The target is the ribonuclease P protein component from Candidatus Portnoybacteria.

Target sequence: MLARINRLSKQKDFEAVFKNGGWQQNKYLAVRFMQNGQLASRSAVVVSAKVTKKAVLRNKIRRQITETLAQSWSDIKKGQDLVWVAKNQIITLEPSAIRQVVQELLKRAKLYVR

Starting nanobody, numbered sequentially along the chain: QVQLVESGGGSVQAGGSLRLSCAASGSVSSILYMAWFRQAPGKGREGVAVILPFAYYADAVKGRFTISQDNAKNTLYLQMNSLKPEDTAMYYCAAVTLFSGSGGILKPSEYQYWGQGTQVTVSS

This is the structural model for those sequences.
Amino acid sequence: MLARINRLSKQKDFEAVFKNGGWQQNKYLAVRFMQNGQLASRSAVVVSAKVTKKAVLRNKIRRQITETLAQSWSDIKKGQDLVWVAKNQIITLEPSAIRQVVQELLKRAKLYVR
Amino acid sequence: QVQLVESGGGSVQAGGSLRLSCAASGSVSSILYMAWFRQAPGKGREGVAVILPFAYYADAVKGRFTISQDNAKNTLYLQMNSLKPEDTAMYYCAAVTLFSGSGGILKPSEYQYWGQGTQVTVSS
């Protein structure tokens, strides 16, 4: 679970990321990201009903993505706003595969400090 | 393959209301988000409203238009209140299945699929 200061929640901040951010994606997941002008990085995960109508499954997917981020948070660049958007094919993945997809996208987006 | 079909356009007096609908069919599970655009005579297409996960609006329509969606019916709606002659345009539904560039959620170049449009005409 990410600390409160690392959670992106305000509508204006989402809009900024979607208007101005870079992106990386594969067939399971997309991430949009931009520098936010602050010290702390922030993240949000969007799993719409278009992915699955089952709220329990949407929450499970959201938690798996968030837990992966939390476990490696110190390795992620500071001052970044990240918005993750799940695609419907993510429902076919086991939790370990979801973790690998998140890590792949962080690497491709050059969002790791090293 | 995604197909988008708009409906609900028409003619109305200034101050009136219209509700547009956009039915999505085909590979609807591949849609990341949908939006409304419009094109006035002699102008380019401009973003009107999009929802993901919050609703975002062009400045010209804030407070007057409301975007909503019904995921069970794969339908996007645009409730248009307090219509002005400046709102006269062909209104298009559009969908994103892949992030395509450095544009934005209200830029036409972000969207891969488009409907045929529905005409809205507002007379003074």
């Amino acid at each position: 679970m990410l600390a409160r200061i690392n959670r992106l929640s305000k509508q204006k901040d989402f809009e900024a990321v979607f208007k101005n951010g870079g992106w990386q994606q594969n067939k399971y997941l997309a991430v949009r990201f931009m520098q936010n002008g602050q010290l702390a990085s922030r993240s949000a995960v969007v799993v719409s009903a278009k992915v699955t109508k089952k709220a329990v499954l949407r929450n499970k997917i959201r938690r798996q993505i968030t837990e992966t981020l939390a476990q490696s948070w110190s390795d992620i660049k500071k001052g970044q706003d990240l918005v993750w958007v799940a695609k419907n094919q993510i429902i076919t993945l086991e939790p370990s595969a979801i973790r690998q997809v998140v890590q792949e996208l962080l690497k491709r987006a050059k969002l790791y400090v090293r | 393959q995604v197909q988008l079909v708009e409906s609900g356009g028409g003619s109305v007096q200034a101050g009136g209301s219209l509700r547009l609908s956009c039915a999505a069919s085909g590979s609807v599970s591949s849609i990341l988000y949908m939006a409304w655009f419009r094109q006035a005579p002699g102008k380019g297409r401009e973003g009107v409203a999009v929802i993901l996960p919050f609703a975002y609006y062009a400045d010209a329509v804030k407070g007057r238009f409301t975007i909503s969606q019904d995921n069970a019916k794969n339908t996007l709606y645009l409730q248009m209140n307090s219509l002005k002659p400046e709102d006269t345009a062909m209104y298009y539904c559009a969908a994103v299945t892949l992030f395509s560039g450095s544009g934005g959620i209200l830029k036409p170049s972000e969207y891969q699929y488009w409907g045929q449009g529905t005409q809205v005409t507002v007379s003074s």

All structures and effects on binding described here are computed predictions, not laboratory measurements.

## Trial 1: Phe99→Ser

The binder's Phe99, in CDR3, lies against the target's Phe18, Trp23, Ala30 and Arg32, and forms a backbone hydrogen bond to Gln25. With serine there, computed binding goes down. The variant has no reliable pose, so its contacts are unknown. Serine is probably too small and polar to cover this largely nonpolar patch.

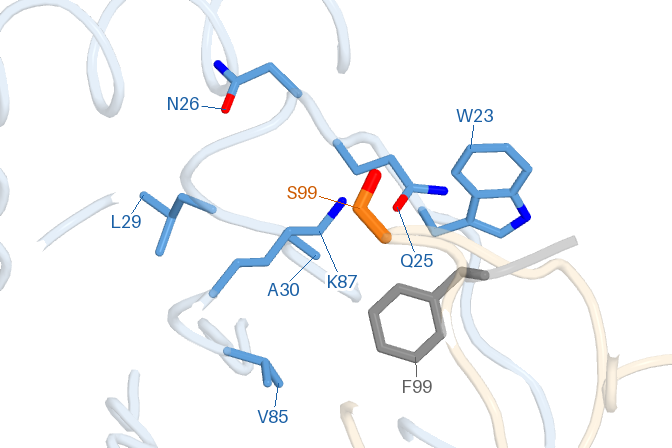
Phe99→Ser, overlaid on the earlier design's pose near Trp23, Gln25 and Ala30, with the old side chain gray, the new one orange and target residues blue. Here and below, any dashes link polar atoms that lie close in one sampled model; the discussion ignores those that don't recur across predictions.

## Trial 2: Phe54→Leu and Tyr56→Trp

Both swaps are in CDR2, facing a target helix. Phe54 rests on the target's Gln11 and Phe14. Tyr56 touches those residues and Glu15, and hydrogen-bonds to the backbone of Gln11 and Glu15. The pair is predicted to weaken binding, and the placement becomes uncertain. Leucine gives up an aromatic ring and tryptophan trades the hydroxyl for bulk, so either could be responsible.

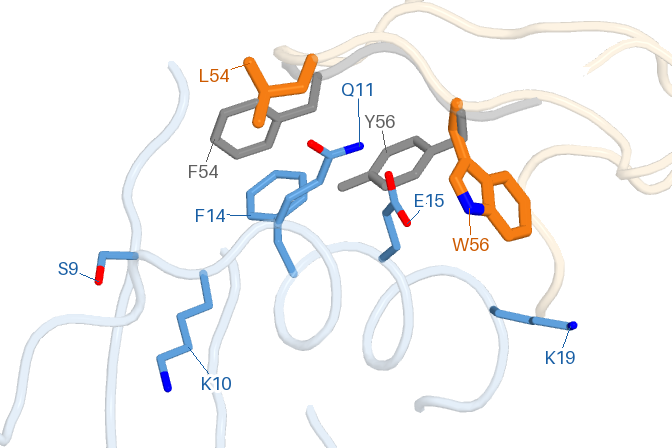
Phe54→Leu and Tyr56→Trp beside the target's Gln11, Phe14 and Glu15.

## Trial 3: Phe54→Val

This time Phe54, the ring against the target's Gln11 and Phe14, changes alone. The modelled interaction gets weaker, with no dependable pose. A short, branched valine likely cannot reach across the helix surface as phenylalanine does.

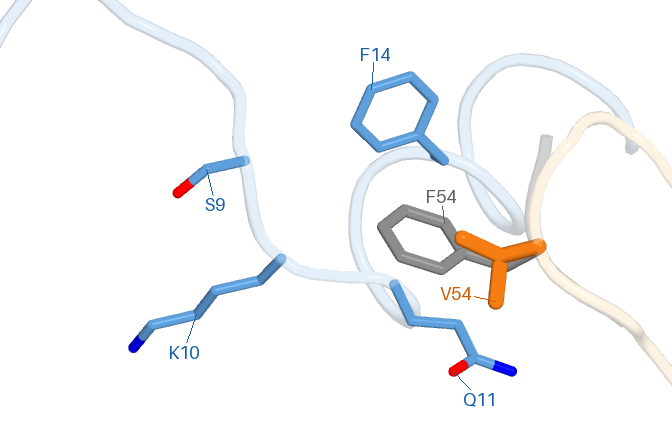
Phe54→Val, overlaid on the earlier design's pose near the target's Gln11 and Phe14.

## Trial 4: Phe99→Tyr

This swap adds only a hydroxyl to the ring that sits among the target's Phe18, Trp23, Ala30 and Arg32. The variant is predicted to bind more weakly, and its position on the target is unsettled. Aromatic character alone seems insufficient: the site may lack room, or a polar partner, for the hydroxyl.

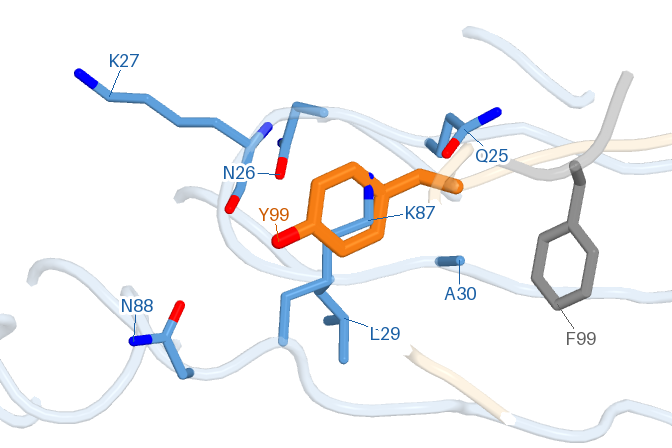
Phe99→Tyr, overlaid on the earlier design's pose near the target's Gln25, Ala30 and Lys87.

## Trial 5: Tyr33→Trp

The binder's Tyr33, in CDR1, has no consistent contact with the target. With tryptophan, computed binding goes down sharply and no trustworthy pose emerges. The contacts do not explain this. Tyr33 may support the neighboring binding loops in a way the larger ring cannot.

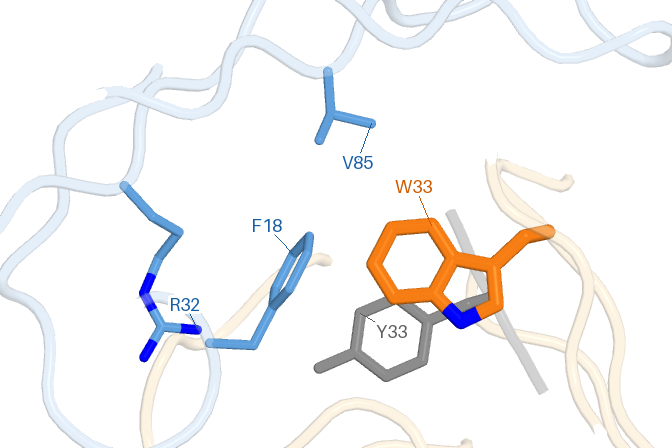
Tyr33→Trp with the target's Phe18, Arg32 and Val85.

## Trial 6: Tyr33→Glu

The same tyrosine, without a steady target partner, now becomes a flexible acid. This is predicted to weaken binding, and the pose is again uncertain. Since both a larger ring and a charged chain do worse, tyrosine's particular shape may matter within the binder.

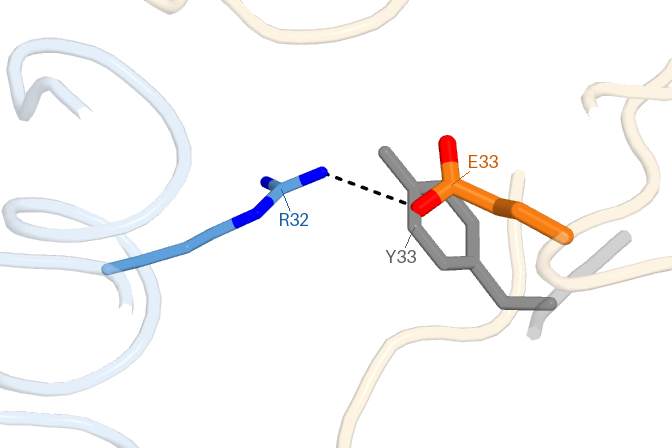
Tyr33→Glu with the target's Arg32.

## Trial 7: Leu32→Phe

The binder's Leu32, in CDR1, leans on Lys87 in a target loop. With phenylalanine, the modelled interaction gets weaker and the binder cannot be placed with confidence. The wider, stiffer ring may not fit the space leucine occupies.

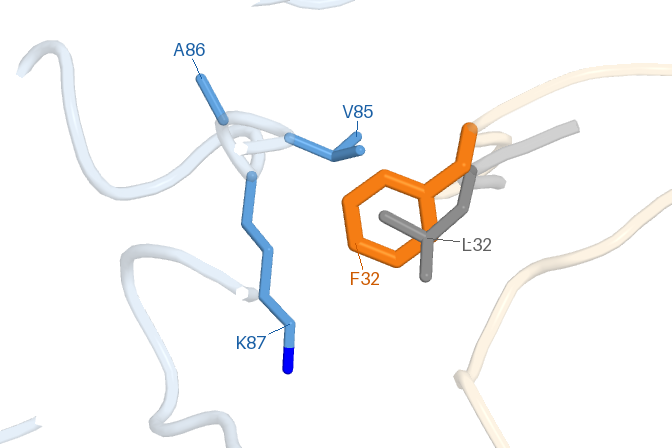
Leu32→Phe near the target's Val85, Ala86 and Lys87.

## Trial 8: Leu98→Asp

Leu98, in CDR3, rests against Gln25 on a target strand. The aspartate variant is predicted to bind more tightly and becomes the best design so far. Asp98 forms a salt bridge with the target's Lys87. A short polar side chain probably suits a spot between a glutamine and a lysine better than a greasy one.

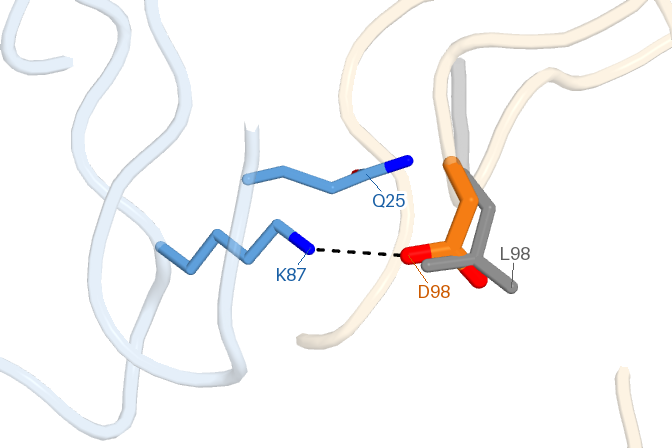
Leu98→Asp with the target's Gln25 and Lys87.

## Trial 9: Tyr56→Ser and Phe99→Leu

In the design carrying Asp98, Tyr56 lies along the target's Gln11 and Glu15 and hydrogen-bonds to their backbone. Phe99 now contacts Trp23, Ala30, Arg32 and Val85, keeping its backbone bond to Gln25. Computed binding goes down with the two swaps, and no reliable pose remains. Each removes a ring from a different patch, so lost packing is plausible, but their effects cannot be separated.

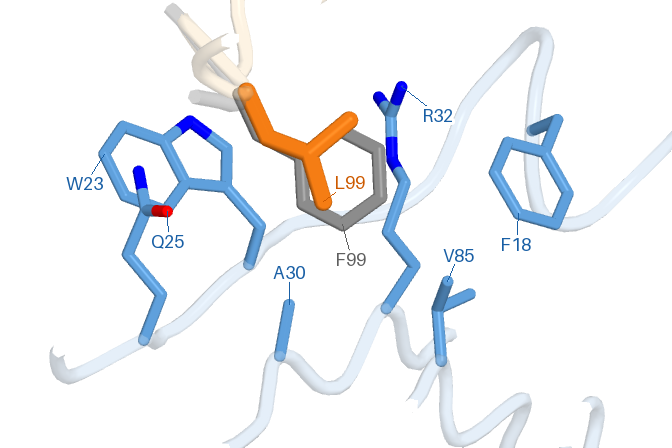
Phe99→Leu among the target's Phe18, Trp23, Gln25, Ala30, Arg32 and Val85.

## Trial 10: Val28→Thr and Ser100→Arg

Val28 in CDR1 only grazes the target's Lys50, and Ser100 in CDR3 just brushes Trp23. Together the swaps are predicted to strengthen binding, and both are carried forward. The new side chains touch the same partners just as lightly, but the binder's Gly101 gains a backbone hydrogen bond to Trp23. CDR3 may settle better against that strand, though neither swap can be credited alone.

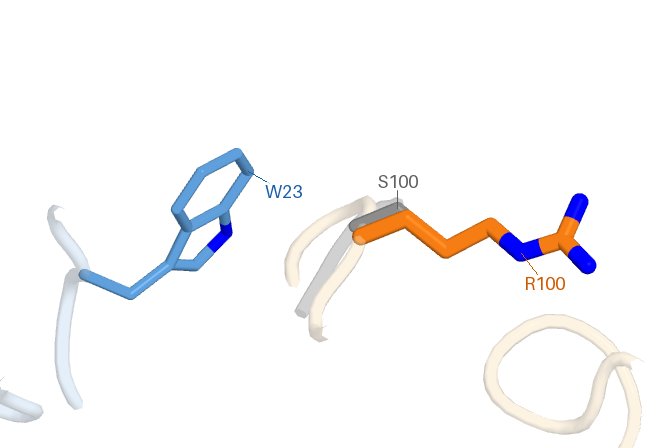
Ser100→Arg beside the target's Trp23.

## Trial 11: Leu52→Phe

Leu52, in CDR2, sits against Phe18 on the target helix. With phenylalanine, the modelled interaction gets stronger, making this the best design so far. Phe52 keeps the Phe18 contact and also reaches Val85, while the binder's Gly103 gains a backbone hydrogen bond to Arg32. The larger ring likely fills a hydrophobic gap between helix and strand.

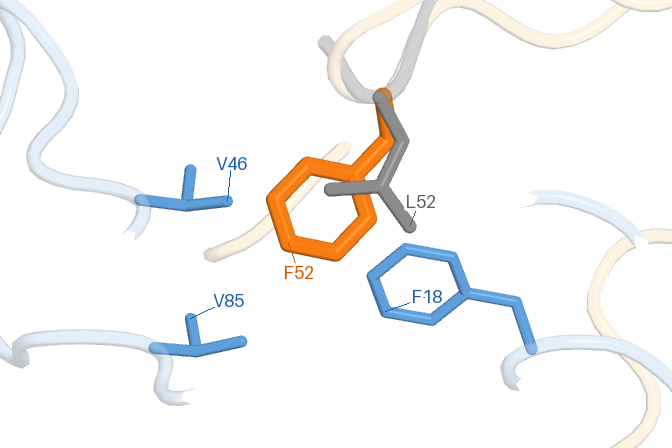
Leu52→Phe with the target's Phe18, Val46 and Val85.

## Trial 12: Ser29→Val and Tyr56→His

Ser29, in CDR1, touches and hydrogen-bonds to the target's Asn88. Tyr56 holds the backbone of Gln11 and Glu15. This variant is predicted to bind much more weakly than the best design so far.

Val29 still touches Asn88 but loses the hydrogen bond, while His56 both contacts and hydrogen-bonds to Gln11 and Glu15. The binder's Pro53 leaves Phe18, Phe54 leaves Phe14, and Gly101 loses its bond to Trp23, although Phe99 picks up Phe18. The shorter histidine may pull CDR2 out of position, but the serine's lost bond could also contribute.

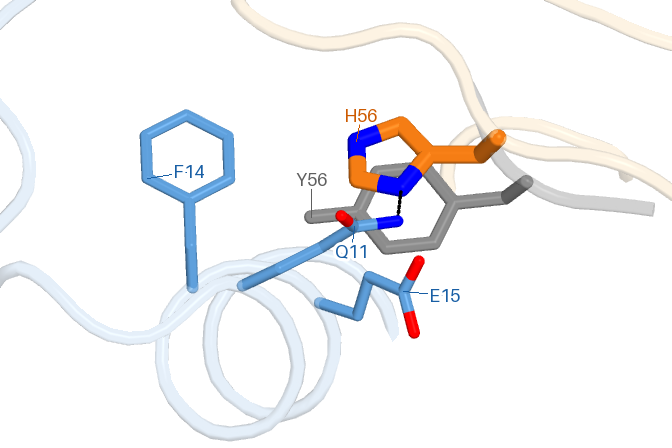
Tyr56→His beside the target's Gln11, Phe14 and Glu15.

## Trial 13: Phe52→Leu and Arg100→Thr

Phe52 spans the target's Phe18 and Val85, while Arg100 makes glancing contact with Trp23. With both swapped, computed binding goes down steeply. Leu52 touches Phe18 but misses Val85, and Thr100 only skims Trp23. The binder's Pro53 loses Phe18, and Gly101's bond to Trp23 disappears. Reopening the gap at position 52 probably accounts for part of the loss, and the share from position 100 is unclear.

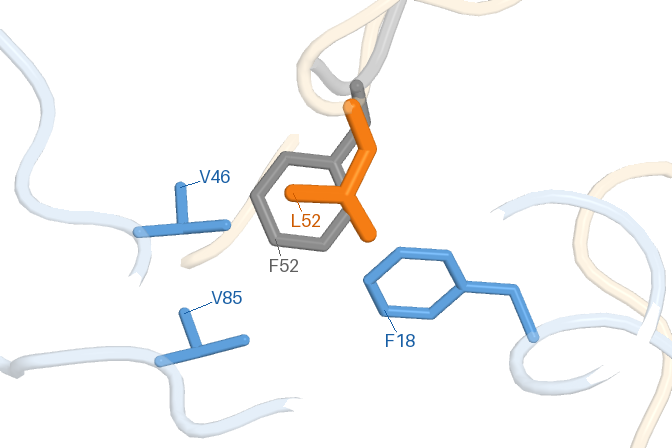
Phe52→Leu with the target's Phe18, Val46 and Val85.

## Trial 14: Phe99→Ile

Phe99 nestles among the target's Trp23, Ala30, Arg32 and Val85, with its backbone bonded to Gln25. Isoleucine is predicted to weaken binding greatly, and leaves no dependable pose. Hydrophobicity alone does not appear to suffice. Taken with the serine, tyrosine and leucine variants, this suggests a site that fits a flat, unsubstituted ring.

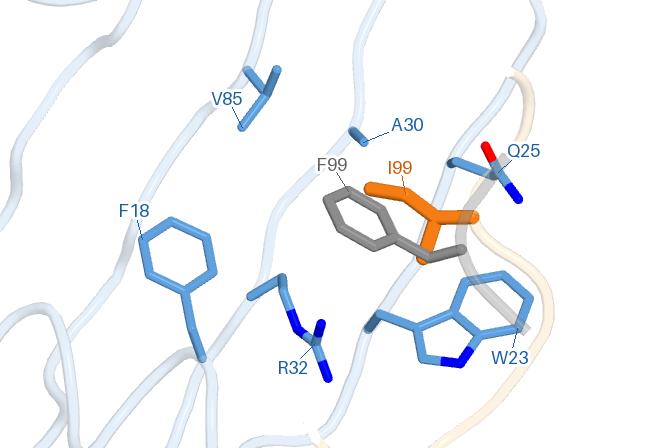
Phe99→Ile among the target's Phe18, Trp23, Gln25, Ala30, Arg32 and Val85.

## Trial 15: Tyr56→Ala

Tyr56, which covers the target's Gln11 and Glu15 and bonds to their backbone, is cut back to a methyl side chain. The modelled interaction gets far weaker. Ala56 hardly reaches either residue. The binder also loses the hydrogen bonds from Ala55 to Gln11 and from Ser29 to Asn88, and Pro53 slips off Phe18 as Phe99 gains it.

This single swap points to Tyr56 as an anchor for the wider interface. Its combination of ring, length and hydroxyl is likely what tryptophan, serine and histidine also fail to supply.

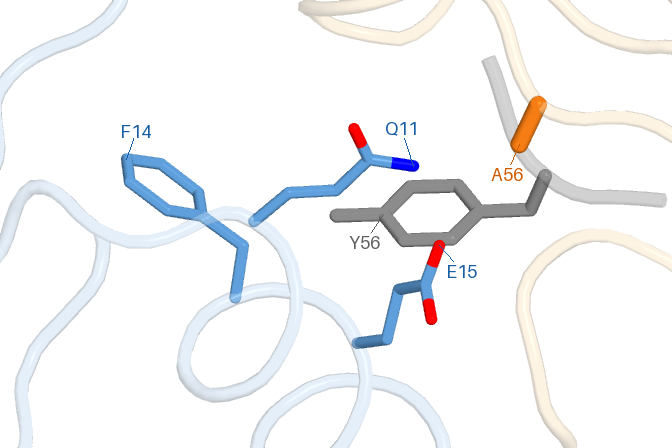
Tyr56→Ala beside the target's Gln11, Phe14 and Glu15.

## Trial 16: Asp98→Thr

Asp98 forms the salt bridge with the target's Lys87. With threonine, computed binding stays about the same, and the best design so far keeps aspartate. Thr98 hydrogen-bonds to Gln25 instead. The charge therefore seems dispensable, and the earlier gain over leucine more likely reflects a small polar residue finding a polar partner.

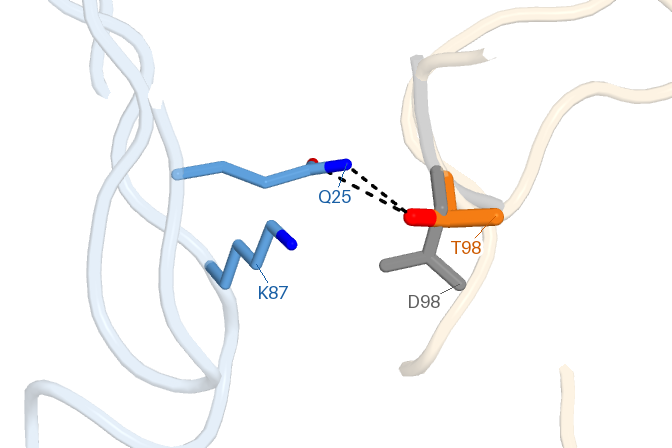
Asp98→Thr with the target's Gln25 and Lys87.

## What the predictions favor

The best design overall comes from trial 11 and carries Val28→Thr, Leu52→Phe, Leu98→Asp and Ser100→Arg. It is predicted to bind much more tightly than the starting nanobody, with a confidently modelled interface.

Final sequence: QVQLVESGGGSVQAGGSLRLSCAASGSTSSILYMAWFRQAPGKGREGVAVIFPFAYYADAVKGRFTISQDNAKNTLYLQMNSLKPEDTAMYYCAAVTDFRGSGGILKPSEYQYWGQGTQVTVSS

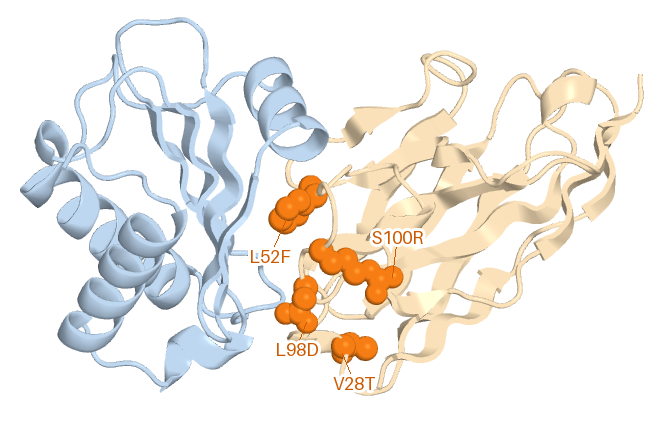
The final complex, with the target pale blue, the binder pale orange and side chains that differ from the start shown as orange spheres.

The predictions favor aromatic side chains on two neighboring target surfaces. Along the helix, the binder's Phe52 bridges Phe18 and the nearby Val85, Phe54 covers Gln11 and Phe14, and Tyr56 bonds to the backbone of Gln11 and Glu15. On the strands, the binder needs phenylalanine at position 99, against Trp23, Ala30, Arg32 and Val85. Backbone hydrogen bonds from the binder's Phe99, Gly101 and Gly103 further tie CDR3 to this face.

Around that core, small polar residues are favored: aspartate or threonine at binder position 98, beside the target's Gln25 and Lys87. Ser29, bonded to the target's Asn88, is worth keeping, although it was never changed alone. Thr28 and Arg100 are supported only as a pair.

The changes to avoid are shrinking the rings at binder positions 52, 54, 56 and 99, adding a hydroxyl to Phe99, enlarging Leu32, and replacing Tyr33, which appears to matter even without a steady target contact.